A binder for the bacterial AMMECR1 domain-containing protein faces a mixed surface, where nonpolar side chains lie among charged groups and exposed backbone. Covering nonpolar atoms is generally favorable, but polar groups stripped of water need new partners.

Target sequence: MTLSPDQKKRLLEIARKSIEEYLATGKRLDFKEDDPQLTSISGAFVTLHKRQELRGCIGNITGEKPLFETIRDMAIASATGDPRFPAVTKEEFKEIDIEISVLTPLKRITGIDEFQLGIHGVLVKSGWNQGVFLPQVALETGWSKEEFLSQLCAHKAGLSPDAWKDPKTELYIFSALVFSENKP

Starting minibinder, 65 residues: MKVDPKHIRMIEFDGDKIIFTFLTKKGFEGYEIDYNENPEVRDMTPKEIFDYFKEDFEKKFEFKR

A model of the two together, with the target as the first chain:
Amino acid sequence: MTLSPDQKKRLLEIARKSIEEYLATGKRLDFKEDDPQLTSISGAFVTLHKRQELRGCIGNITGEKPLFETIRDMAIASATGDPRFPAVTKEEFKEIDIEISVLTPLKRITGIDEFQLGIHGVLVKSGWNQGVFLPQVALETGWSKEEFLSQLCAHKAGLSPDAWKDPKTELYIFSALVFSENKP
Amino acid sequence: MKVDPKHIRMIEFDGDKIIFTFLTKKGFEGYEIDYNENPEVRDMTPKEIFDYFKEDFEKKFEFKR
Repeated sequence: MTLSPDQKKRLLEIARKSIEEYLATGKRLDFKEDDPQLTSISGAFVTLHKRQELRGCIGNITGEKPLFETIRDMAIASATGDPRFPAVTKEEFKEIDIEISVLTPLKRITGIDEFQLGIHGVLVKSGWNQGVFLPQVALETGWSKEEFLSQLCAHKAGLSPDAWKDPKTELYIFSALVFSENKP
Repeated sequence: MKVDPKHIRMIEFDGDKIIFTFLTKKGFEGYEIDYNENPEVRDMTPKEIFDYFKEDFEKKFEFKR
């Protein structure tokens, strides 16, 4: 999946306007979008930074709603509902930069050769058990590819550490398209 | 050890669930809260949900200082 510069700009605008309106009125804006790329169903995260430091980040891995609605809702959640931070105020929001991560569709793989450590996130699934790691987990931990998969299976999915070796276990990779607002 | 918001590594929605990923002594561990099993959380923010389930997180996981 790719997004044009205009599509990226529109999603950032939706995120910013949604936060501004919510902070002013407590209400969620209803946008109208016909663009197939903005109405596609994708996972997304909205990340807020203040002076290059994390100020809020909430999202989903798999989407249920058109992308523009997900971005609206995740922007508001990141600004006002993240337990790690107080709610953003109208005055503070002037100092905040918005970053959006749009997740590519999950691609099922049959072996780990396609999994590129540091580039892909992985979702593992077996029956009702599943778990996911985002791409940055590898960078934060320094884990090898095999350790990454074993940790995902054991500690996120509730499977044996070796479950990723079982051909009945479903492995999916994805990546993220990341873009942010221009800073003054 | 008591849970602190700084132990949170990821917060995500997935269908009728919210999932917290914590950094614990065992590494990255997830806790799922299903809205169908916990209907009272449907109108809560992630911050309110975190506070509501703090004792459950502390019973389930061992957190680093």

All structures and effects on binding were computed, not measured. In each round, a script made substitutions in the current lead, initially the starting design, and only an improved variant replaced it. Substituted positions belong to the binder, and the residues they contact belong to the target.

## Round 1

Glycine 15 was changed to tyrosine and proline 46 to aspartate. The glycine backbone had hydrogen-bonded to Glu64, while the proline rested against Ile58 and Gly81. Predicted affinity was far lower. The variant could not be placed reliably, so the cause is uncertain, though a charge beside Ile58 could be costly.

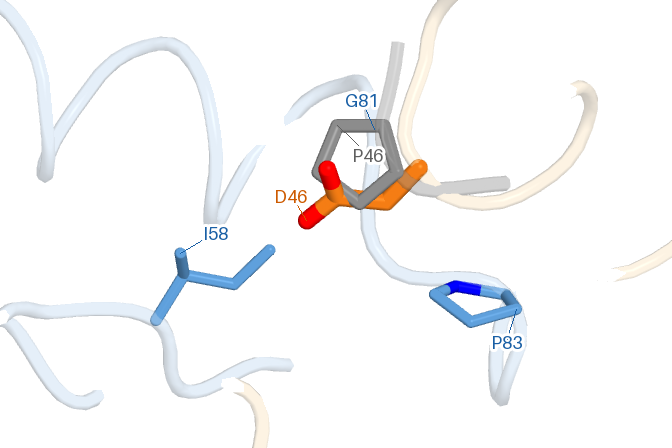
Proline 46 to aspartate, overlaid on the earlier pose, with the old side chain gray, the new one orange, and target Ile58, Gly81 and Pro83 blue. Dashes in these pictures mark polar contacts in a single prediction; only those that persist from model to model count as bonds in the text.

## Round 2

Arginine 9, salt-bridged to Glu140, went to tyrosine, and lysine 47, touching Gly81 and Pro83, to arginine. This better predicted binder became the current lead. Tyr9 met Val137 and hydrogen-bonded to Glu140 and, through its backbone, Arg84. Arg47 added hydrogen bonds to the backbone of Thr80, Asp82 and Phe85, as suits a group with several donors. Either substitution could explain the gain.

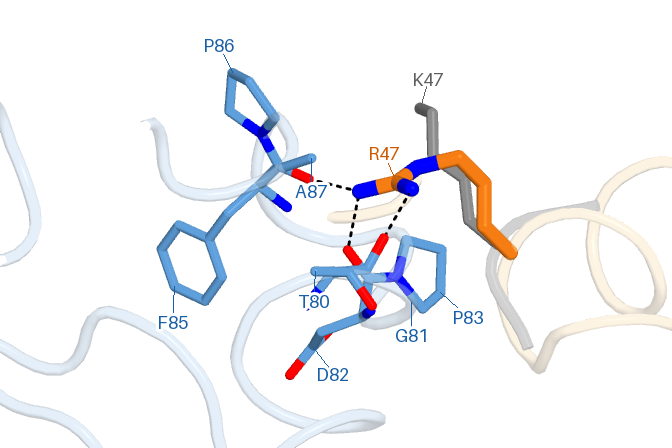
Lysine 47 to arginine, with target Thr80, Gly81, Asp82, Pro83 and Phe85.

## Round 3

Phenylalanine 13 was changed to tyrosine and phenylalanine 28 to leucine. The first had touched Ile58, Asn60 and Met74, the second Phe133, Val137 and Thr141. Computed binding went up, and both were kept. Tyr13 preserved its contacts, including backbone hydrogen bonds to Gly59 and Ile61, while Leu28 lay against Phe133 and Trp143. These contacts offer no clear explanation.

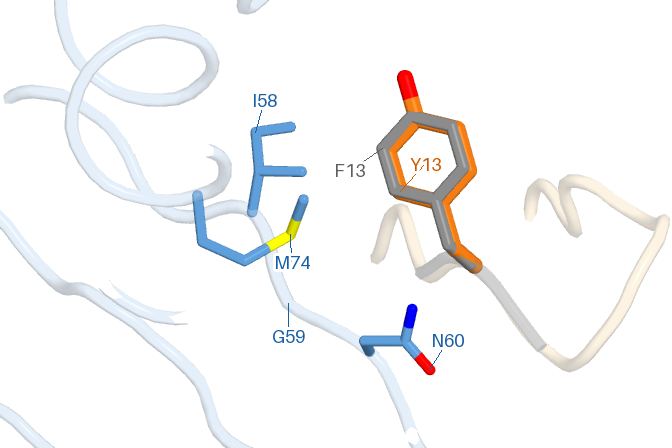
Phenylalanine 13 to tyrosine, with target Ile58, Gly59, Asn60 and Met74.

## Round 4

This round changed isoleucine 8 to methionine, tyrosine 9 to asparagine and isoleucine 11 to lysine. The isoleucines had together covered Ile58, Pro83 and Arg84, and the tyrosine had reached Arg84, Val137 and Glu140. The variant underperformed severely in silico, yielding no dependable binding geometry. Burying lysine between Ile58 and Pro83 is one possible cause.

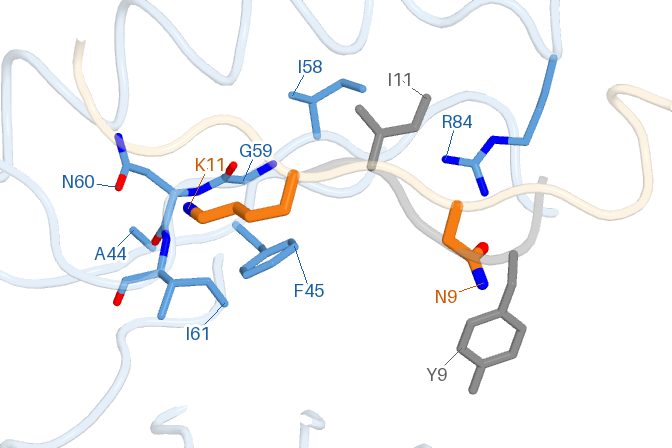
Tyrosine 9 to asparagine and isoleucine 11 to lysine, overlaid on the earlier pose near target Phe45, Ile58 and Arg84.

## Round 5

Methionine 1 went to glycine, aspartate 14 to leucine and arginine 65 to glutamine. Only the aspartate had made persistent contacts, touching Ile61 and hydrogen-bonding to Thr62 and Gln130. Predicted affinity was higher, and all three were carried forward. Leu14 traded those bonds for nonpolar contact with Ile61 and Leu123, a plausible source of the gain, although it was not tested alone.

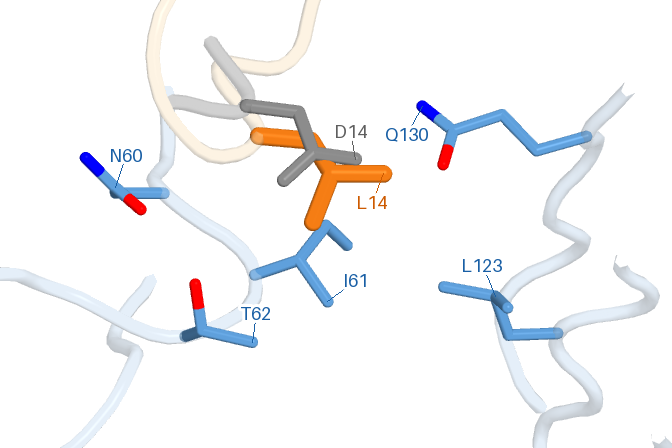
Aspartate 14 to leucine, with target Ile61, Thr62, Leu123 and Gln130.

## Round 6

Methionine 10, against Leu134, was changed to glutamate, and leucine 14, against Ile61 and Leu123, to isoleucine. Computed binding held about level, so the current lead stayed. Glu10 still reached Leu134, perhaps through its methylene groups, and Ile14 touched Ile61 and Thr62.

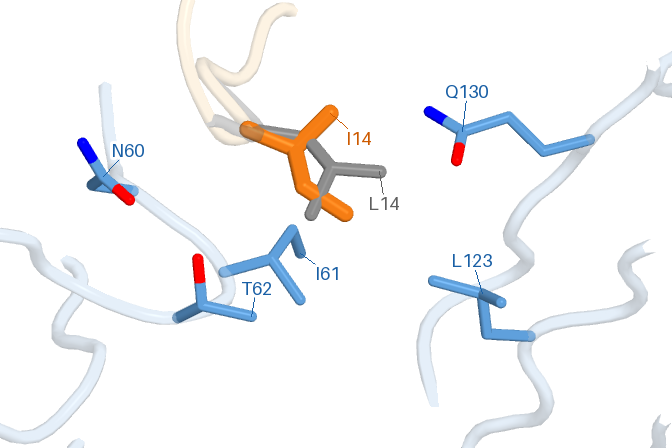
Leucine 14 to isoleucine, with target Ile61, Thr62 and Leu123.

## Round 7

Leucine 14 went to phenylalanine and aspartate 16 to serine. The leucine had touched Ile61 and Leu123, and the aspartate lay near the similarly charged Glu64. Predicted affinity hardly moved, and neither was kept. Phe14 added Thr62 and Gln130, and Ser16 removed the like-charge pairing, but these apparent advantages brought no net benefit.

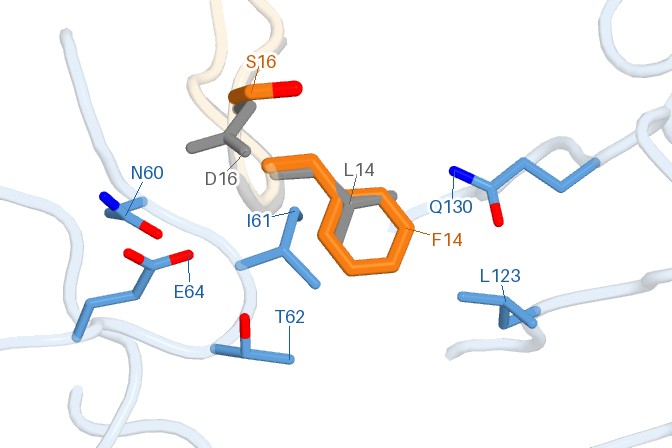
Leucine 14 to phenylalanine and aspartate 16 to serine, with target Ile61, Glu64 and Leu123.

## Round 8

The substitutions were methionine 10 to phenylalanine, tyrosine 13 to methionine and glycine 30 to alanine. Met10 had touched Leu134, Tyr13 had covered Ile58, Asn60 and Met74, and Gly30 had shared a backbone hydrogen bond with His155. This poorer predicted binder was discarded. Phe10 gained Phe45 and Cys57, and Ala30 gained Lys156, but Met13 lost Ile58. Binder Leu28 also left both its aromatic partners, suggesting that added bulk had shifted the sheet.

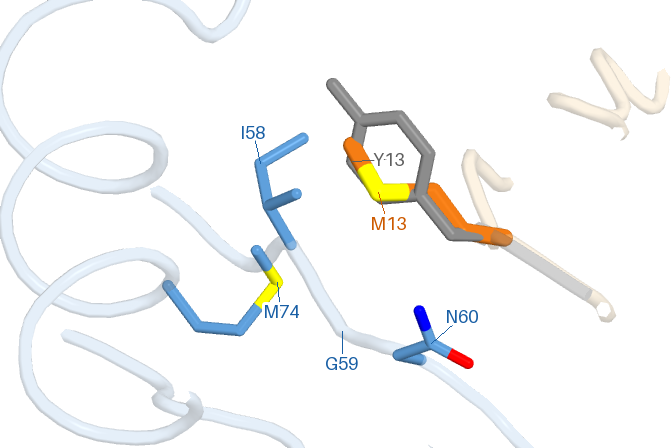
Tyrosine 13 to methionine, with target Ile58, Asn60 and Met74.

## Round 9

Tyrosine 9, contacting Arg84, Val137 and Glu140, went to lysine, and methionine 10, beside Leu134, to isoleucine. The variant roughly matched the current lead in silico and was not adopted. Ile10 retained Leu134, while Lys9 kept only the backbone bond to Arg84, suggesting that the tyrosine ring was dispensable here.

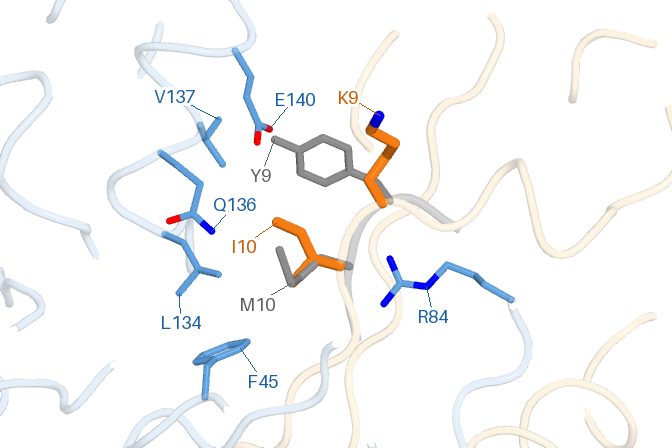
Tyrosine 9 to lysine and methionine 10 to isoleucine, with target Arg84, Leu134, Val137 and Glu140.

## Round 10

Glycine 30 was changed to aspartate and arginine 47 to histidine. Both had bonded to target backbone, the glycine at His155 and the arginine at Thr80, Gly81, Asp82 and Phe85. Computed binding went down, and the pair was dropped. Asp30 formed a salt bridge with Lys156, but of those backbone bonds only the one to Gly81 survived. The losses probably outweighed the new ion pair.

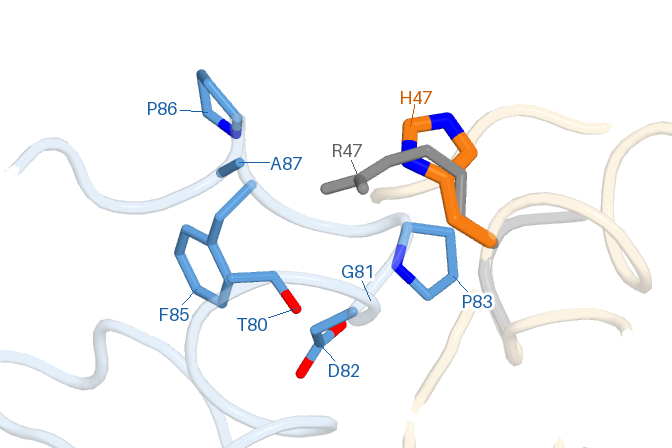
Arginine 47 to histidine, with target Thr80, Gly81, Asp82 and Phe85.

## Round 11

Aspartate 4 went to serine, leucine 14 to aspartate and proline 46 to isoleucine. Asp4 had no lasting partner, Leu14 had touched Ile61 and Leu123, and Pro46 had met Ile58 and Gly81. The set was predicted to diminish binding and was rejected. Asp14 regained its hydrogen bonds but lost Leu123. Ile46 traded Gly81 for Pro83, and binder Arg47 lost its backbone bond to Gly81. Either disturbed patch could be responsible.

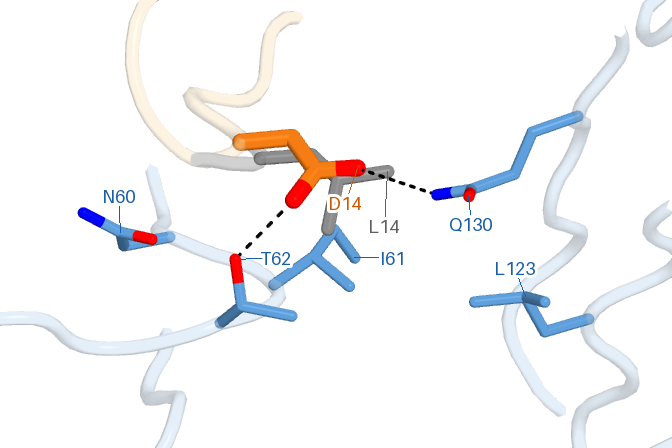
Leucine 14 to aspartate, with target Ile61, Thr62, Leu123 and Gln130.

## Round 12

Methionine 10, next to Leu134, was changed to valine, and glutamate 12 to methionine. The glutamate had touched Phe45 and Ile61 and paired with Lys156. Predicted affinity was similar, leaving the current lead in place. Val10 only grazed the target, while Met12 exchanged the salt bridge for Val132 and Leu134, so gains and losses may have cancelled.

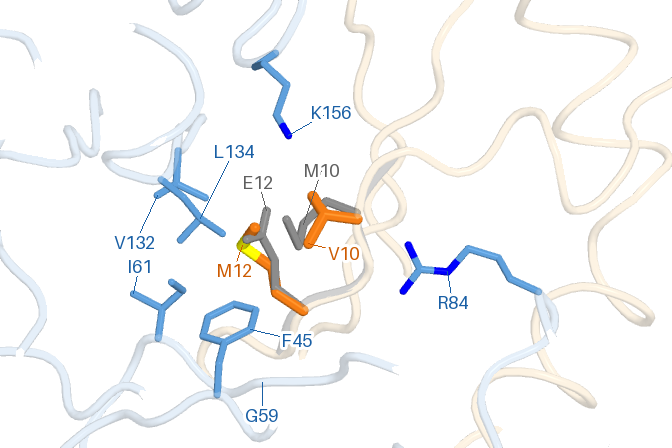
Methionine 10 to valine and glutamate 12 to methionine, with target Phe45, Val132, Leu134 and Lys156.

## Round 13

Isoleucine 8 went to aspartate and phenylalanine 50 to glutamate. Both had leaned on Pro83, and the isoleucine also on Arg84. Computed binding fell sharply, and the variant was set aside. No trustworthy complex emerged, but two carboxylates would presumably make a poor cover for a nonpolar proline ring.

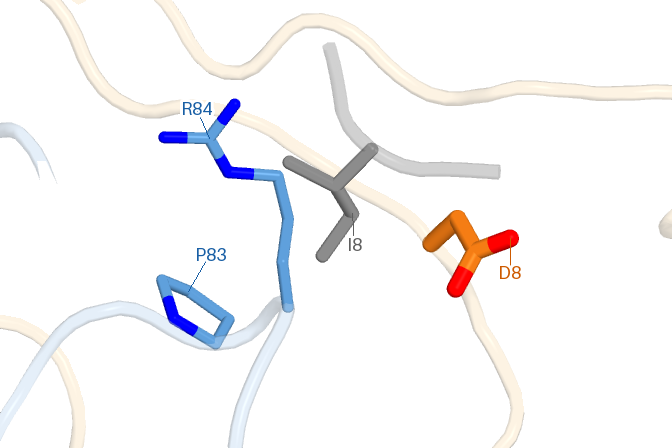
Isoleucine 8 to aspartate, with target Pro83 and Arg84.

## Round 14

Glutamate 12, contacting Phe45, Ile61 and Lys156, was changed to aspartate, and glutamate 29, against His155, to phenylalanine. The result was a comparable predicted binder and was not retained. Phe29 still met His155, while the shorter Asp12 lost the salt bridge, which again appeared nonessential.

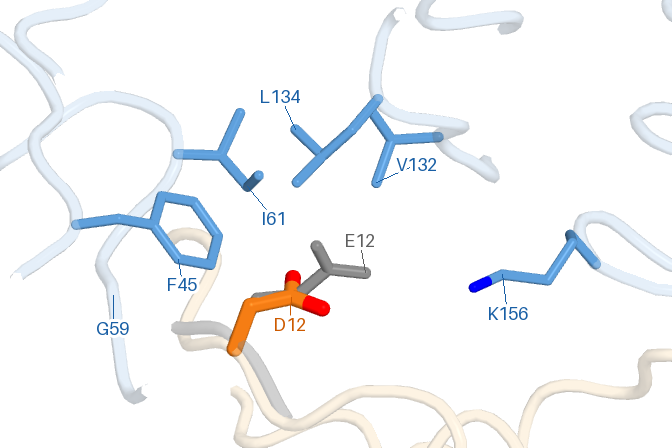
Glutamate 12 to aspartate, with target Phe45, Ile61 and Lys156.

## Round 15

Tyrosine 13, over Ile58, Asn60 and Met74, went to leucine, and leucine 28, against Phe133 and Trp143, to phenylalanine. Computed binding was essentially unchanged, and the current lead stood. Leu13 lost Ile58, while Phe28 added Val137 and Thr141, possibly compensating.

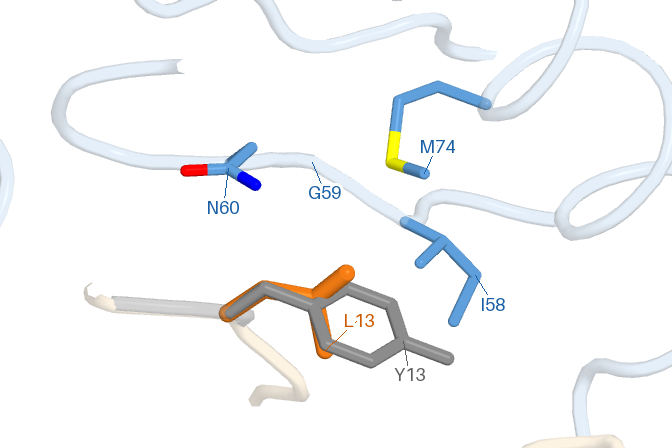
Tyrosine 13 to leucine, with target Ile58, Asn60 and Met74.

## Round 16

This round changed tyrosine 13 to arginine, glutamate 32 to valine and proline 46 to leucine. Tyr13 had covered Ile58, Asn60 and Met74, Glu32 had brushed Gln130, and Pro46 had touched Ile58 and Gly81. The variant underperformed in silico and was dropped. Arg13 lost Ile58 and Met74, Val32 had no stable partner, and Leu46 traded Gly81 for Pro83. Binder Arg47 again lost its bond to Gly81, which may have compounded the reduced nonpolar contact at position 13.

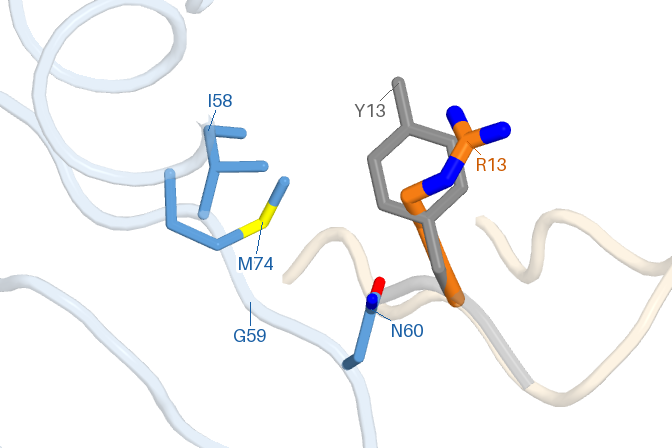
Tyrosine 13 to arginine, with target Ile58, Asn60 and Met74.

## Round 17

Glutamate 12, contacting Phe45, Ile61 and Lys156, and glycine 30, bonded to His155, were each changed to glutamine. Predicted affinity was lower, and neither was kept. Gln12 lacked the salt bridge. Gln30 reached Phe133, Lys156 and the Val132 backbone but lost His155, and binder Thr21, Leu28 and Glu29 also lost contacts, suggesting crowding at position 30.

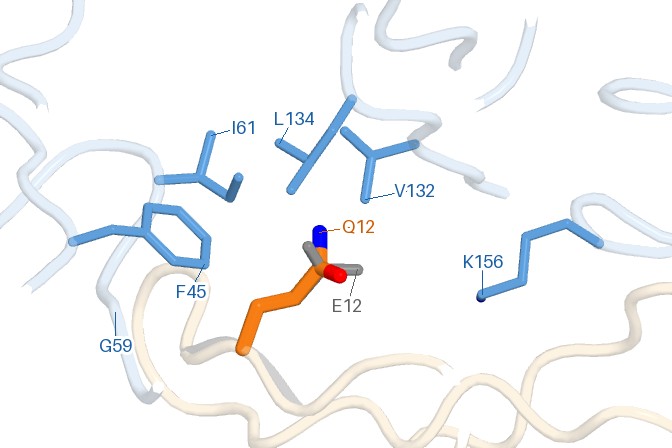
Glutamate 12 to glutamine, with target Phe45, Ile61 and Lys156.

## What the predictions favor

The best design came from round 5 and carried the substitutions of rounds 2, 3 and 5. It was a far better predicted binder than the start, with a confidently modelled interface.

Final sequence: GKVDPKHIYMIEYLGDKIIFTFLTKKGLEGYEIDYNENPEVRDMTPREIFDYFKEDFEKKFEFKQ

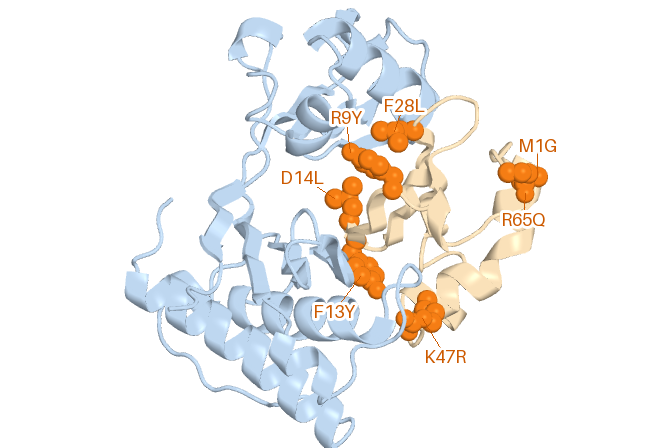
The final complex, with the target pale blue, the binder pale orange and side chains that differ from the start as orange spheres.

The predictions favor a binder strand that pairs with the backbone of target Gly59 and Ile61, with tyrosine or a similar hydrophobic residue at position 13 and a nonpolar one at 14. They also favor nonpolar cover for target Ile58 and Pro83, supplied by binder Ile8, Ile11, Pro46 and Phe50, and arginine at 47 to bond with the nearby target backbone. On another binder strand, leucine or phenylalanine at 28 suits target Phe133, and glycine at 30 allows a close approach to target His155. Binder positions 9, 10 and 12 tolerated varied chemistry.

The changes to avoid are charges in the nonpolar cover or at positions 13 and 14, replacement of Pro46 or Arg47, and side chains at position 30. These accompanied lower predicted affinity, although always alongside other substitutions, so each individual preference remains an inference.